The starting design was a nanobody (VHH) modelled against an aspartate/homoserine dehydrogenase NAD-binding domain-containing protein from Gammaproteobacteria, or possibly one domain of it.

Target: MADDTVNGDIRVALVGLGEIGELFAEMLLEQTQVKNAPVKIVAVADRHLDSPIALGFAQNNIPVFEDALDLVDLGDKVDIIFNLTENPSVDVSMNLRLMKNKNRHTVIVPVMVAKLLQVFFAD

Starting nanobody: QVQLVESGGGLVQAGGSLRLSCAASGFGEFDNVAAWYRQAPGKEREWVAAITKKGGETKYADSVKGRFTISRDNAKNTVYLQMNSLKPEDTAVYYCYVFEFRRYWGQGTQVTVSA

Modelled complex:
Amino acid sequence: MADDTVNGDIRVALVGLGEIGELFAEMLLEQTQVKNAPVKIVAVADRHLDSPIALGFAQNNIPVFEDALDLVDLGDKVDIIFNLTENPSVDVSMNLRLMKNKNRHTVIVPVMVAKLLQVFFAD
Amino acid sequence: QVQLVESGGGLVQAGGSLRLSCAASGFGEFDNVAAWYRQAPGKEREWVAAITKKGGETKYADSVKGRFTISRDNAKNTVYLQMNSLKPEDTAVYYCYVFEFRRYWGQGTQVTVSA
């Protein structure tokens, strides 16, 4: 299957599967897997490739990278990259890579926006 | 709905063995990852071992490789941790963990290894 999207799913990627990232991923997986929101997780990046959550993504055929810049290098096939780390240098490096790649499509979302979304979608 | 119940902890002398069990209920047919974590007094919770439902792939922390074996019986929805050659530094509360859409934790079982 070269393209299994239906109705133009929003393609998202996640950086960081620590405490904030795990909570955000849980929220997002409920929306995509249980409530059938038109969103698709296409890749994740995390320093701890052996963690149970990273293994869970890999087991479900979602690529897991160690370097956040590998997500940016996926190109305009990714609509939104959520930085779920508390490290603002990750935002800076990803945005610089987007400019270097001349990618005007992909949006980098800082952690405070992800936290805000969790407040509104909690329970 | 989802419940994880650990058993099999206890007191054992160094060099001994224990087998922990985690009975899981309320999970669907989705693929999941089961794991064991531990937390010693005054320390952060740390990962010990993980096993995938699909294919049974296992991963271990360096501190337990060759001594601990994680396994699962999918028909019984039970995850096991066979702990051999136990050392005093293995003393901790051991937690069962399952990831399936969200994280699930058991309440923990104490393992104490005396010198």

Residues are numbered sequentially along each chain, without an antibody numbering scheme. The binder sat across two helical stretches of the target. On one, CDR3 set R103 and R102 against the acidic E22 and E26. On the other, CDR1 and CDR2 gathered around the target's Q59, while the binder's V33, A35, Y37, W47 and Y97 enclosed the target's P52. The binder's K59 formed a salt bridge with D50 in a target loop. All structures and changes in binding came from computational prediction, and none was measured.

With R103→N, the binder was predicted to grip the target worse than the starting design, which remained the template (the best design so far). R103 in CDR3 had lain against the target's E22 and L23, forming a salt bridge with E22. Asparagine is shorter and neutral, so losing reach and charge was a plausible cause, though the variant's pose was too uncertain to confirm it.

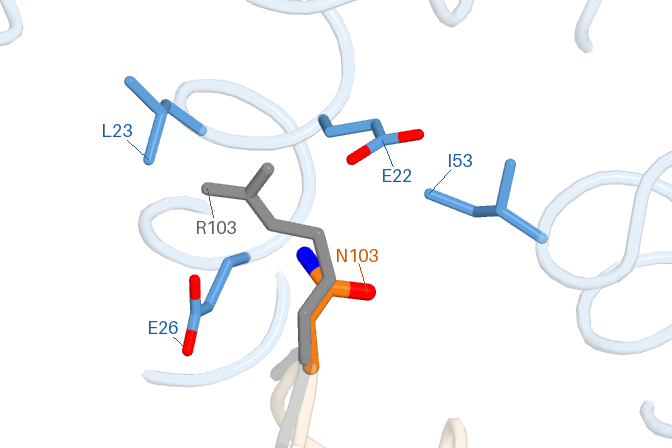
R103→N near target E22, L23 and E26, with the old side chain gray, the new one orange and target residues blue. The close-ups each come from a single predicted structure, whose polar contacts are dashed; the text follows the consensus of the predictions, so the two can differ.

The F99→W variant gained predicted affinity and became the template. F99 in CDR3 had rested on the target's L29 and I53, one from each helical stretch. Tryptophan kept both and extended to the target's G56 and F57, suggesting that the larger ring filled this hydrophobic patch more completely.

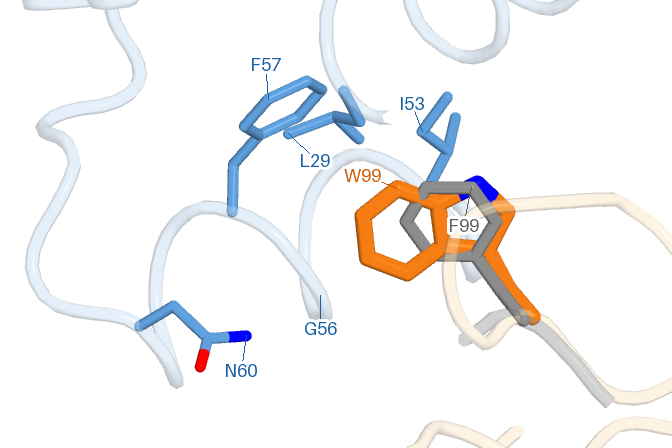
F99→W with target L29, I53, G56, F57 and N60.

D31→N was an affinity-enhancing mutation in the model and was carried forward. The CDR1 aspartate had simply leaned on the target's Q59. Asparagine kept that contact and added hydrogen bonds involving backbone to Q59 and N60, while the binder's R103 gained one to the target's E26. A neutral amide, able to both donate and accept, probably suited this uncharged polar patch better than a carboxylate.

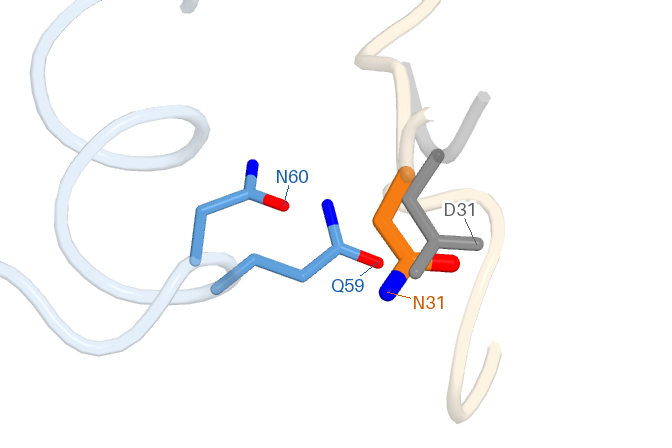
D31→N beside target Q59 and N60.

Y97→R sent predicted binding sharply downward, and the template stayed. Y97, at the base of CDR3, had been part of the enclosure around the target's P52. No reliable pose emerged for the arginine variant. Aromatic rings pack well against proline, and a flexible, charged side chain was presumably a poor substitute.

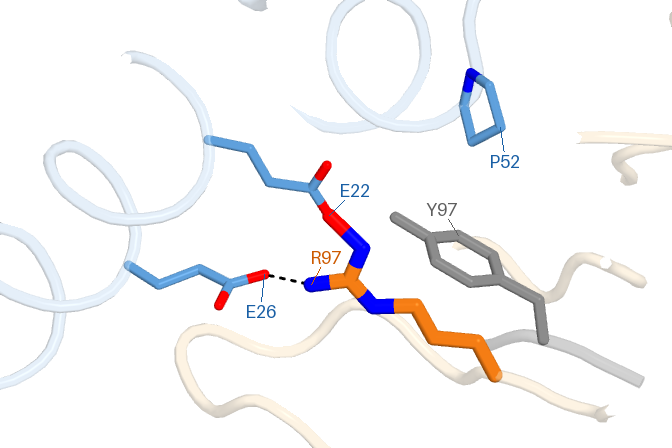
Y97→R with target E22, E26 and P52.

After K53→S/E100→D, the binder showed a computed gain in affinity over the template, and both mutations were kept. In CDR2, serine preserved the lysine's backbone hydrogen bond with the target's Q59 and added a further hydrogen bond to it. Position 100 in CDR3 had no stable target contact with either acid, although neighbouring F101 now reached the target's N60. The share of each mutation could not be separated.

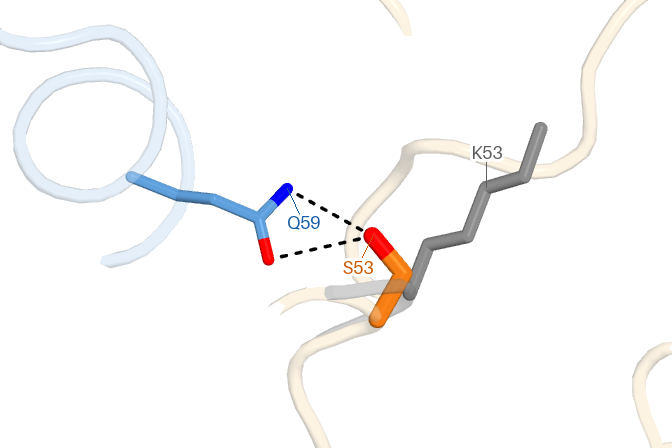
K53→S beside target Q59.

The T52→Q variant underperformed the template in predicted binding and was dropped. The CDR2 threonine had packed against the target's Q59. Glutamine did so too and hydrogen-bonded to the backbone of the target's L55, while the binder's V33 picked up the target's G56. These added contacts did not explain the loss.

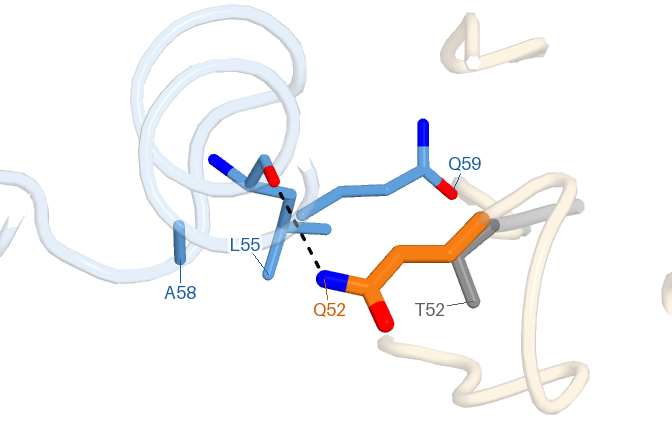
T52→Q with target L55, A58 and Q59.

With F101→N, the binder was expected to hold the target better, and this became the template. The CDR3 phenylalanine had by then been touching the target's L29 and N60, whereas asparagine touched only L29. Nearby, the binder's Y97 gained a hydrogen bond to the target's E22, and W99 traded the target's G56 for E26. The benefit may have come from CDR3 settling differently against the acidic helix.

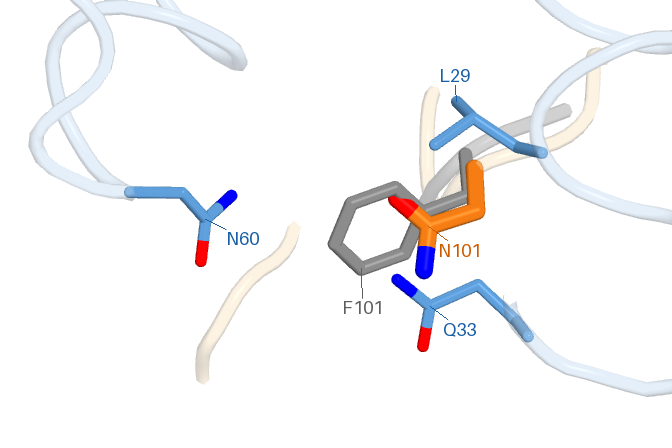
F101→N with target L29, Q33 and N60.

The E57→F variant lost a great deal of predicted affinity and was discarded. The CDR2 glutamate had made no lasting target contact. Phenylalanine reached the target's L55, and the binder's N101 bonded to the target's Q33. However, the binder's K59 lost its salt bridge with D50, and W99 came off the target's L29. The new hydrophobic contact seemed to come at the expense of more useful ones.

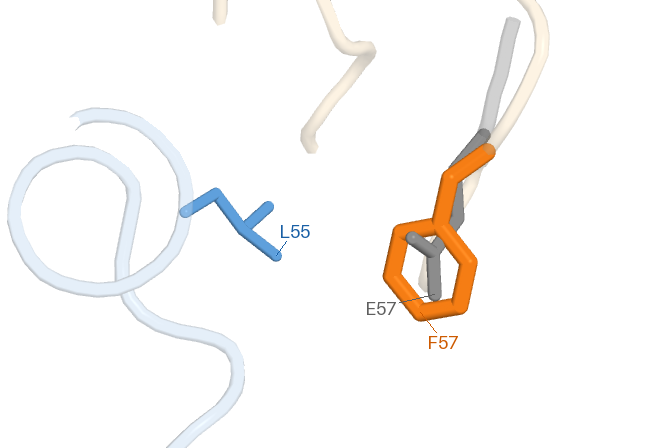
E57→F beside target L55.

V33→F/S53→H was a strongly affinity-reducing pair in the model, and neither was kept. V33 in CDR1 had fitted against the target's P52 and L55, and S53 in CDR2 had hydrogen-bonded to the target's Q59. Both replacements were bulkier, so crowding was possible, but the complex could not be modelled with confidence and neither mutation could be singled out.

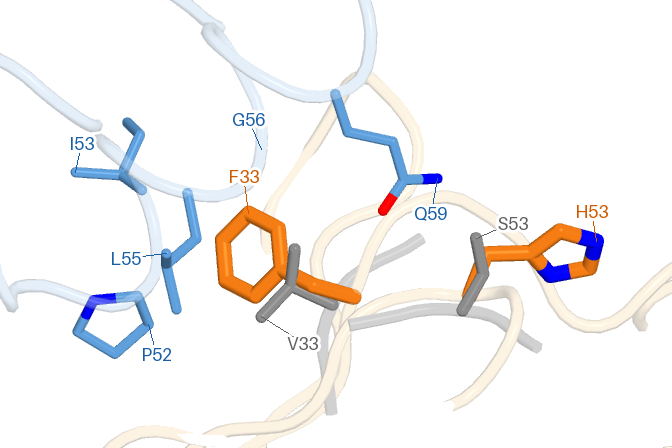
V33→F/S53→H with target P52, I53, L55, G56 and Q59.

For F30→E/W99→F, the predicted direction of binding was steeply down, leaving the template unchanged. Position 30 in CDR1 had no steady contact before or after. Phenylalanine at 99 retained the target's L29 and I53 but gave up E26, and the binder's K59 lost its salt bridge to D50. New packing by the binder's V33, A50 and T52 along the other helical stretch evidently did not compensate. The smaller ring was a suspect, though this pair did not isolate it.

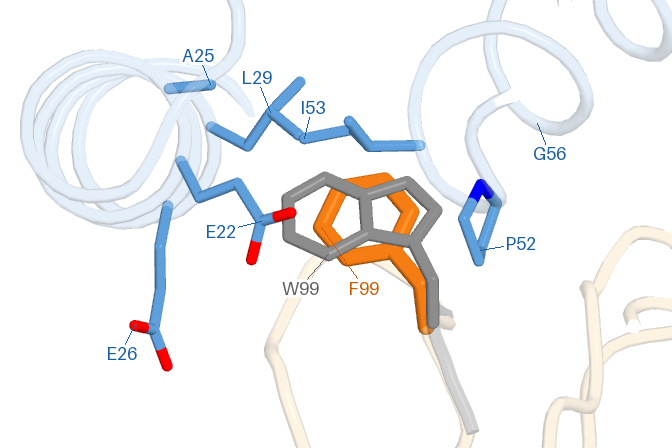
W99→F with target residues including E26, L29 and I53.

After K59→R, predicted affinity was about level with the template, so lysine stayed. Arginine at this CDR2 position kept the salt bridge with the target's D50 and also lay against L55. Elsewhere, the binder's N101 gained a hydrogen bond to the target's Q33, and R103 lost a salt bridge with the target's E26. Either long, positive side chain appeared adequate opposite D50.

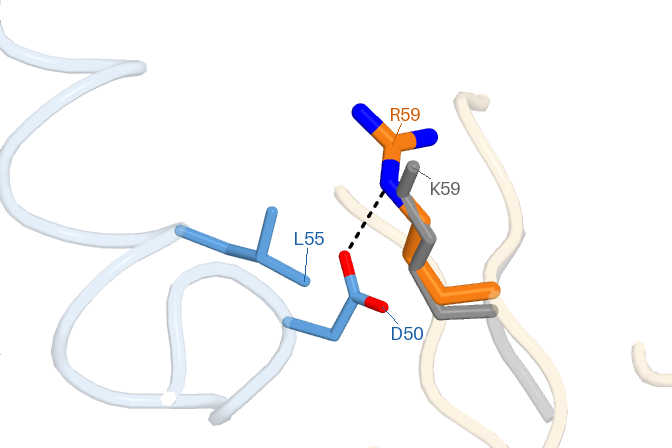
K59→R with target D50 and L55.

W99→F on its own fell far short of the template in computed binding and was rejected. Phenylalanine again held the target's L29 and I53 without reaching E26, and a hydrogen bond from the binder's N101 to the target's Q33 did not rescue it. This agreed with the earlier gain from tryptophan. It also meant that F30→E was not needed to explain the loss in the paired variant.

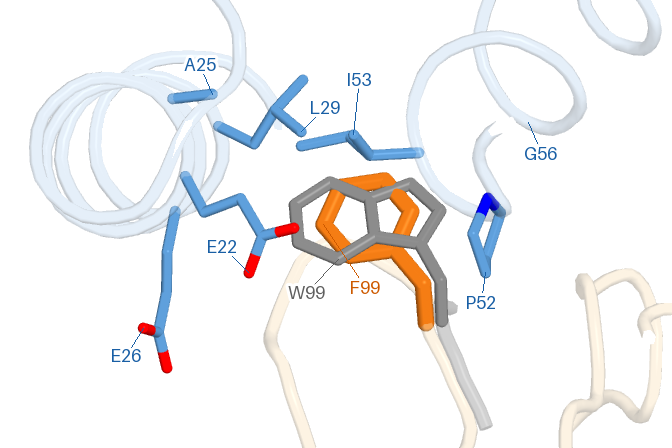
W99→F as a single mutation, with target residues including A25, E26, L29 and I53.

With F30→K/N101→I, the modelled grip on the target was much weaker, and the template was retained. Position 30 remained without a stable contact, and isoleucine touched the target's L29 just as asparagine had. Yet the binder's Y97 lost its hydrogen bond to E22, W99 shifted from E26 back to G56, and R102 lost its salt bridge with E26. This resembled a reversal of the rearrangement after F101→N and hinted that a hydrophobic residue at 101 was unfavorable, although F30→K may have contributed.

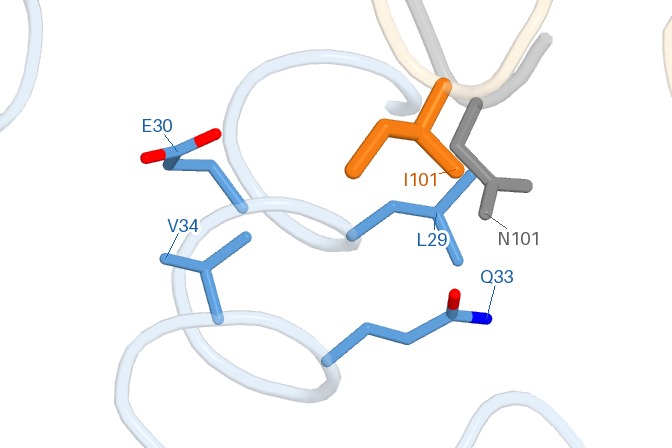
N101→I with target L29, E30, Q33 and V34.

The W99→R variant lost much of its predicted affinity and was set aside. Arginine formed a salt bridge with the target's E22 and still touched I53, but no longer packed on E26 or L29. Even beside an acidic helix, an added charge pair apparently could not replace the broad surface of tryptophan.

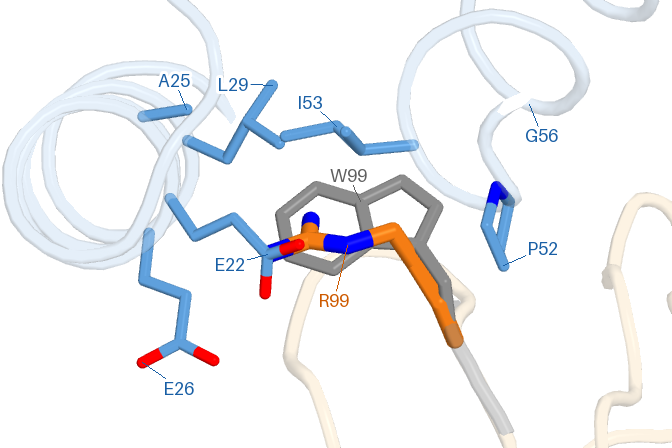
W99→R with target residues including E22, E26, L29 and I53.

S53→K was roughly affinity-neutral in the model, and serine was retained. Lysine kept the backbone hydrogen bond with the target's Q59 and lost the additional one, while the binder's T52 touched Q59 and N101 bonded to the target's Q33. Serine's extra bond therefore seemed to matter little in this template, which cautioned against crediting it with the earlier gain from K53→S/E100→D.

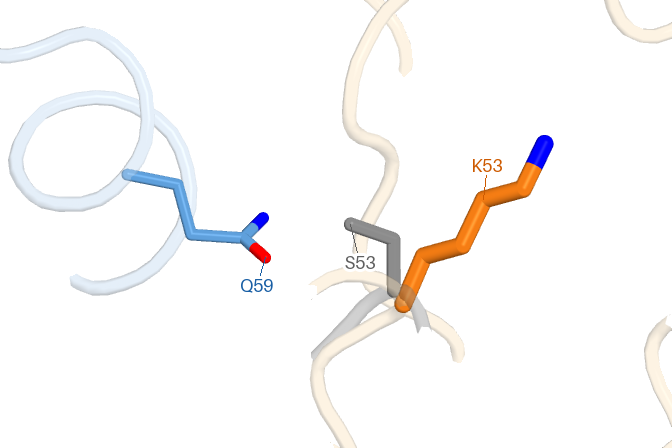
S53→K beside target Q59.

S53→F/Y97→F/N101→D moved predicted binding downward, and none of the three was adopted. F53 only grazed the target's Q59, and the binder's N32 also lost its backbone hydrogen bond there. F97 still covered the target's P52 but lacked the hydroxyl that had bonded to E22. D101 left the target's L29 and just brushed Q33. The binder's W99 and R103 also lost packing on that helix, while W47, A50 and T52 gained some on the other side of the site. Lost polar contacts offered a likely explanation, but no single mutation could be blamed.

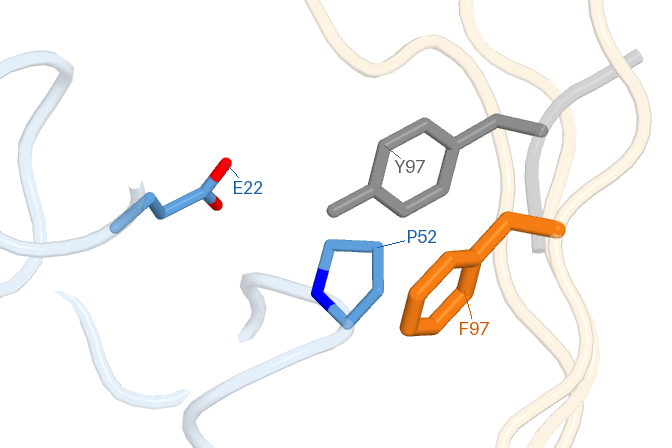
Y97→F with target E22 and P52.

After N32→I/V33→T/R102→Q, the binder showed a large computed loss in affinity, so the template stood. In CDR1, N32 had made a backbone hydrogen bond with the target's Q59, and V33 had packed on P52 and L55. In CDR3, R102 had paired with the target's E26. The mutations put a hydroxyl against a hydrophobic patch and removed a complementary charge, among other changes, but without a trustworthy pose any cause remained conjecture.

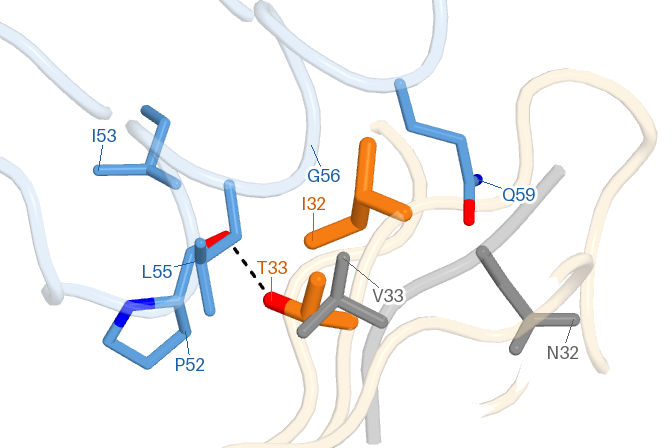
N32→I/V33→T with target P52, I53, L55, G56 and Q59.

The G28→L/F30→P/G55→D variant outperformed the template in predicted binding, and all three mutations were carried forward. Positions 28 and 30 in CDR1 had no steady target contact before or after, and D55 in CDR2 came only marginally near the target's Q59. The binder's N101 bonded to the target's Q33, but that bond had also appeared in weaker variants, so contacts did not account for the gain. Replacing glycines and introducing proline may have stiffened the loops in a useful shape.

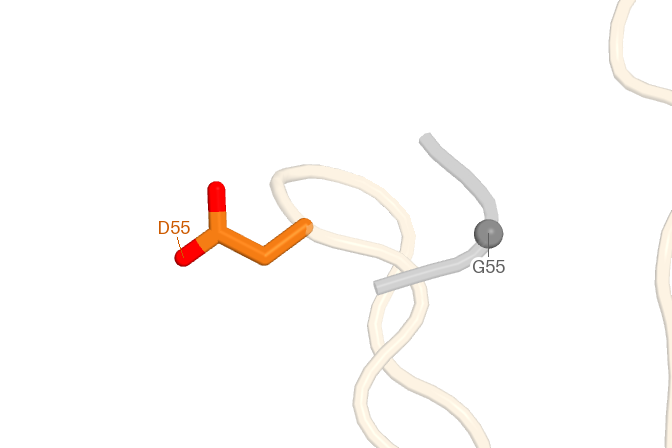
G55→D with the old binder laid onto the new pose and no target residue close enough to draw.

That variant was the best overall, with a confidently modelled interface and predicted binding far better than the start. It carried G28→L/F30→P/D31→N/K53→S/G55→D/F99→W/E100→D/F101→N.

Final nanobody: QVQLVESGGGLVQAGGSLRLSCAASGFLEPNNVAAWYRQAPGKEREWVAAITSKDGETKYADSVKGRFTISRDNAKNTVYLQMNSLKPEDTAVYYCYVWDNRRYWGQGTQVTVSA

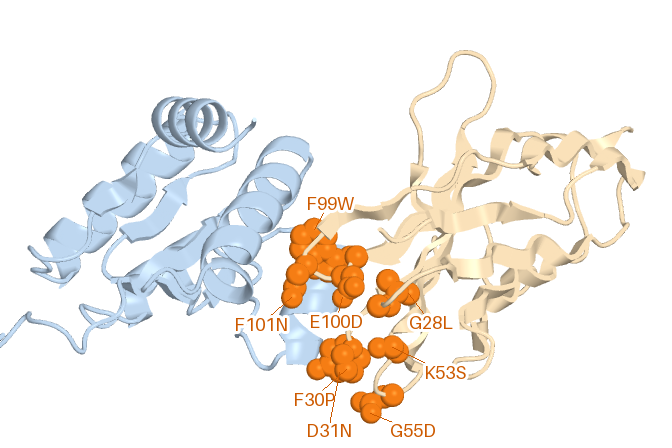
The whole final complex, with the target pale blue, the binder pale orange and side chains that differ from the start as orange spheres.

Taken together, the predictions favored a broad aromatic side chain between the two helical stretches. The binder's W99 finally covered the target's A25, E26, L29, P52 and I53, and both phenylalanine and arginine were much poorer there. Around the target's P52, the best design kept small hydrophobic residues at binder positions 33 and 35 and aromatics at 37, 47 and 97, with Y97 also hydrogen-bonding to the target's E22. The target's acids were met by long, positive side chains: R103 for E22 and E26, R102 for E30, and lysine or arginine at binder position 59 for D50. Neutral asparagine was preferred at binder position 31, facing Q59 and N60, and at 101, facing L29 and Q33. Backbone hydrogen bonds linked binder positions 31, 32, 53 and 54 with the target's Q59, and either serine or lysine served at 53.

On the binder, the predictions argued against replacing R103 with a short neutral residue, putting arginine at 97 or 99, lengthening T52 to glutamine, or placing phenylalanine at 57. Variants altering V33 also fared badly, though only in combinations. New contacts were not enough in themselves, and the favored designs preserved the existing packing and charge pairing on both sides of the site.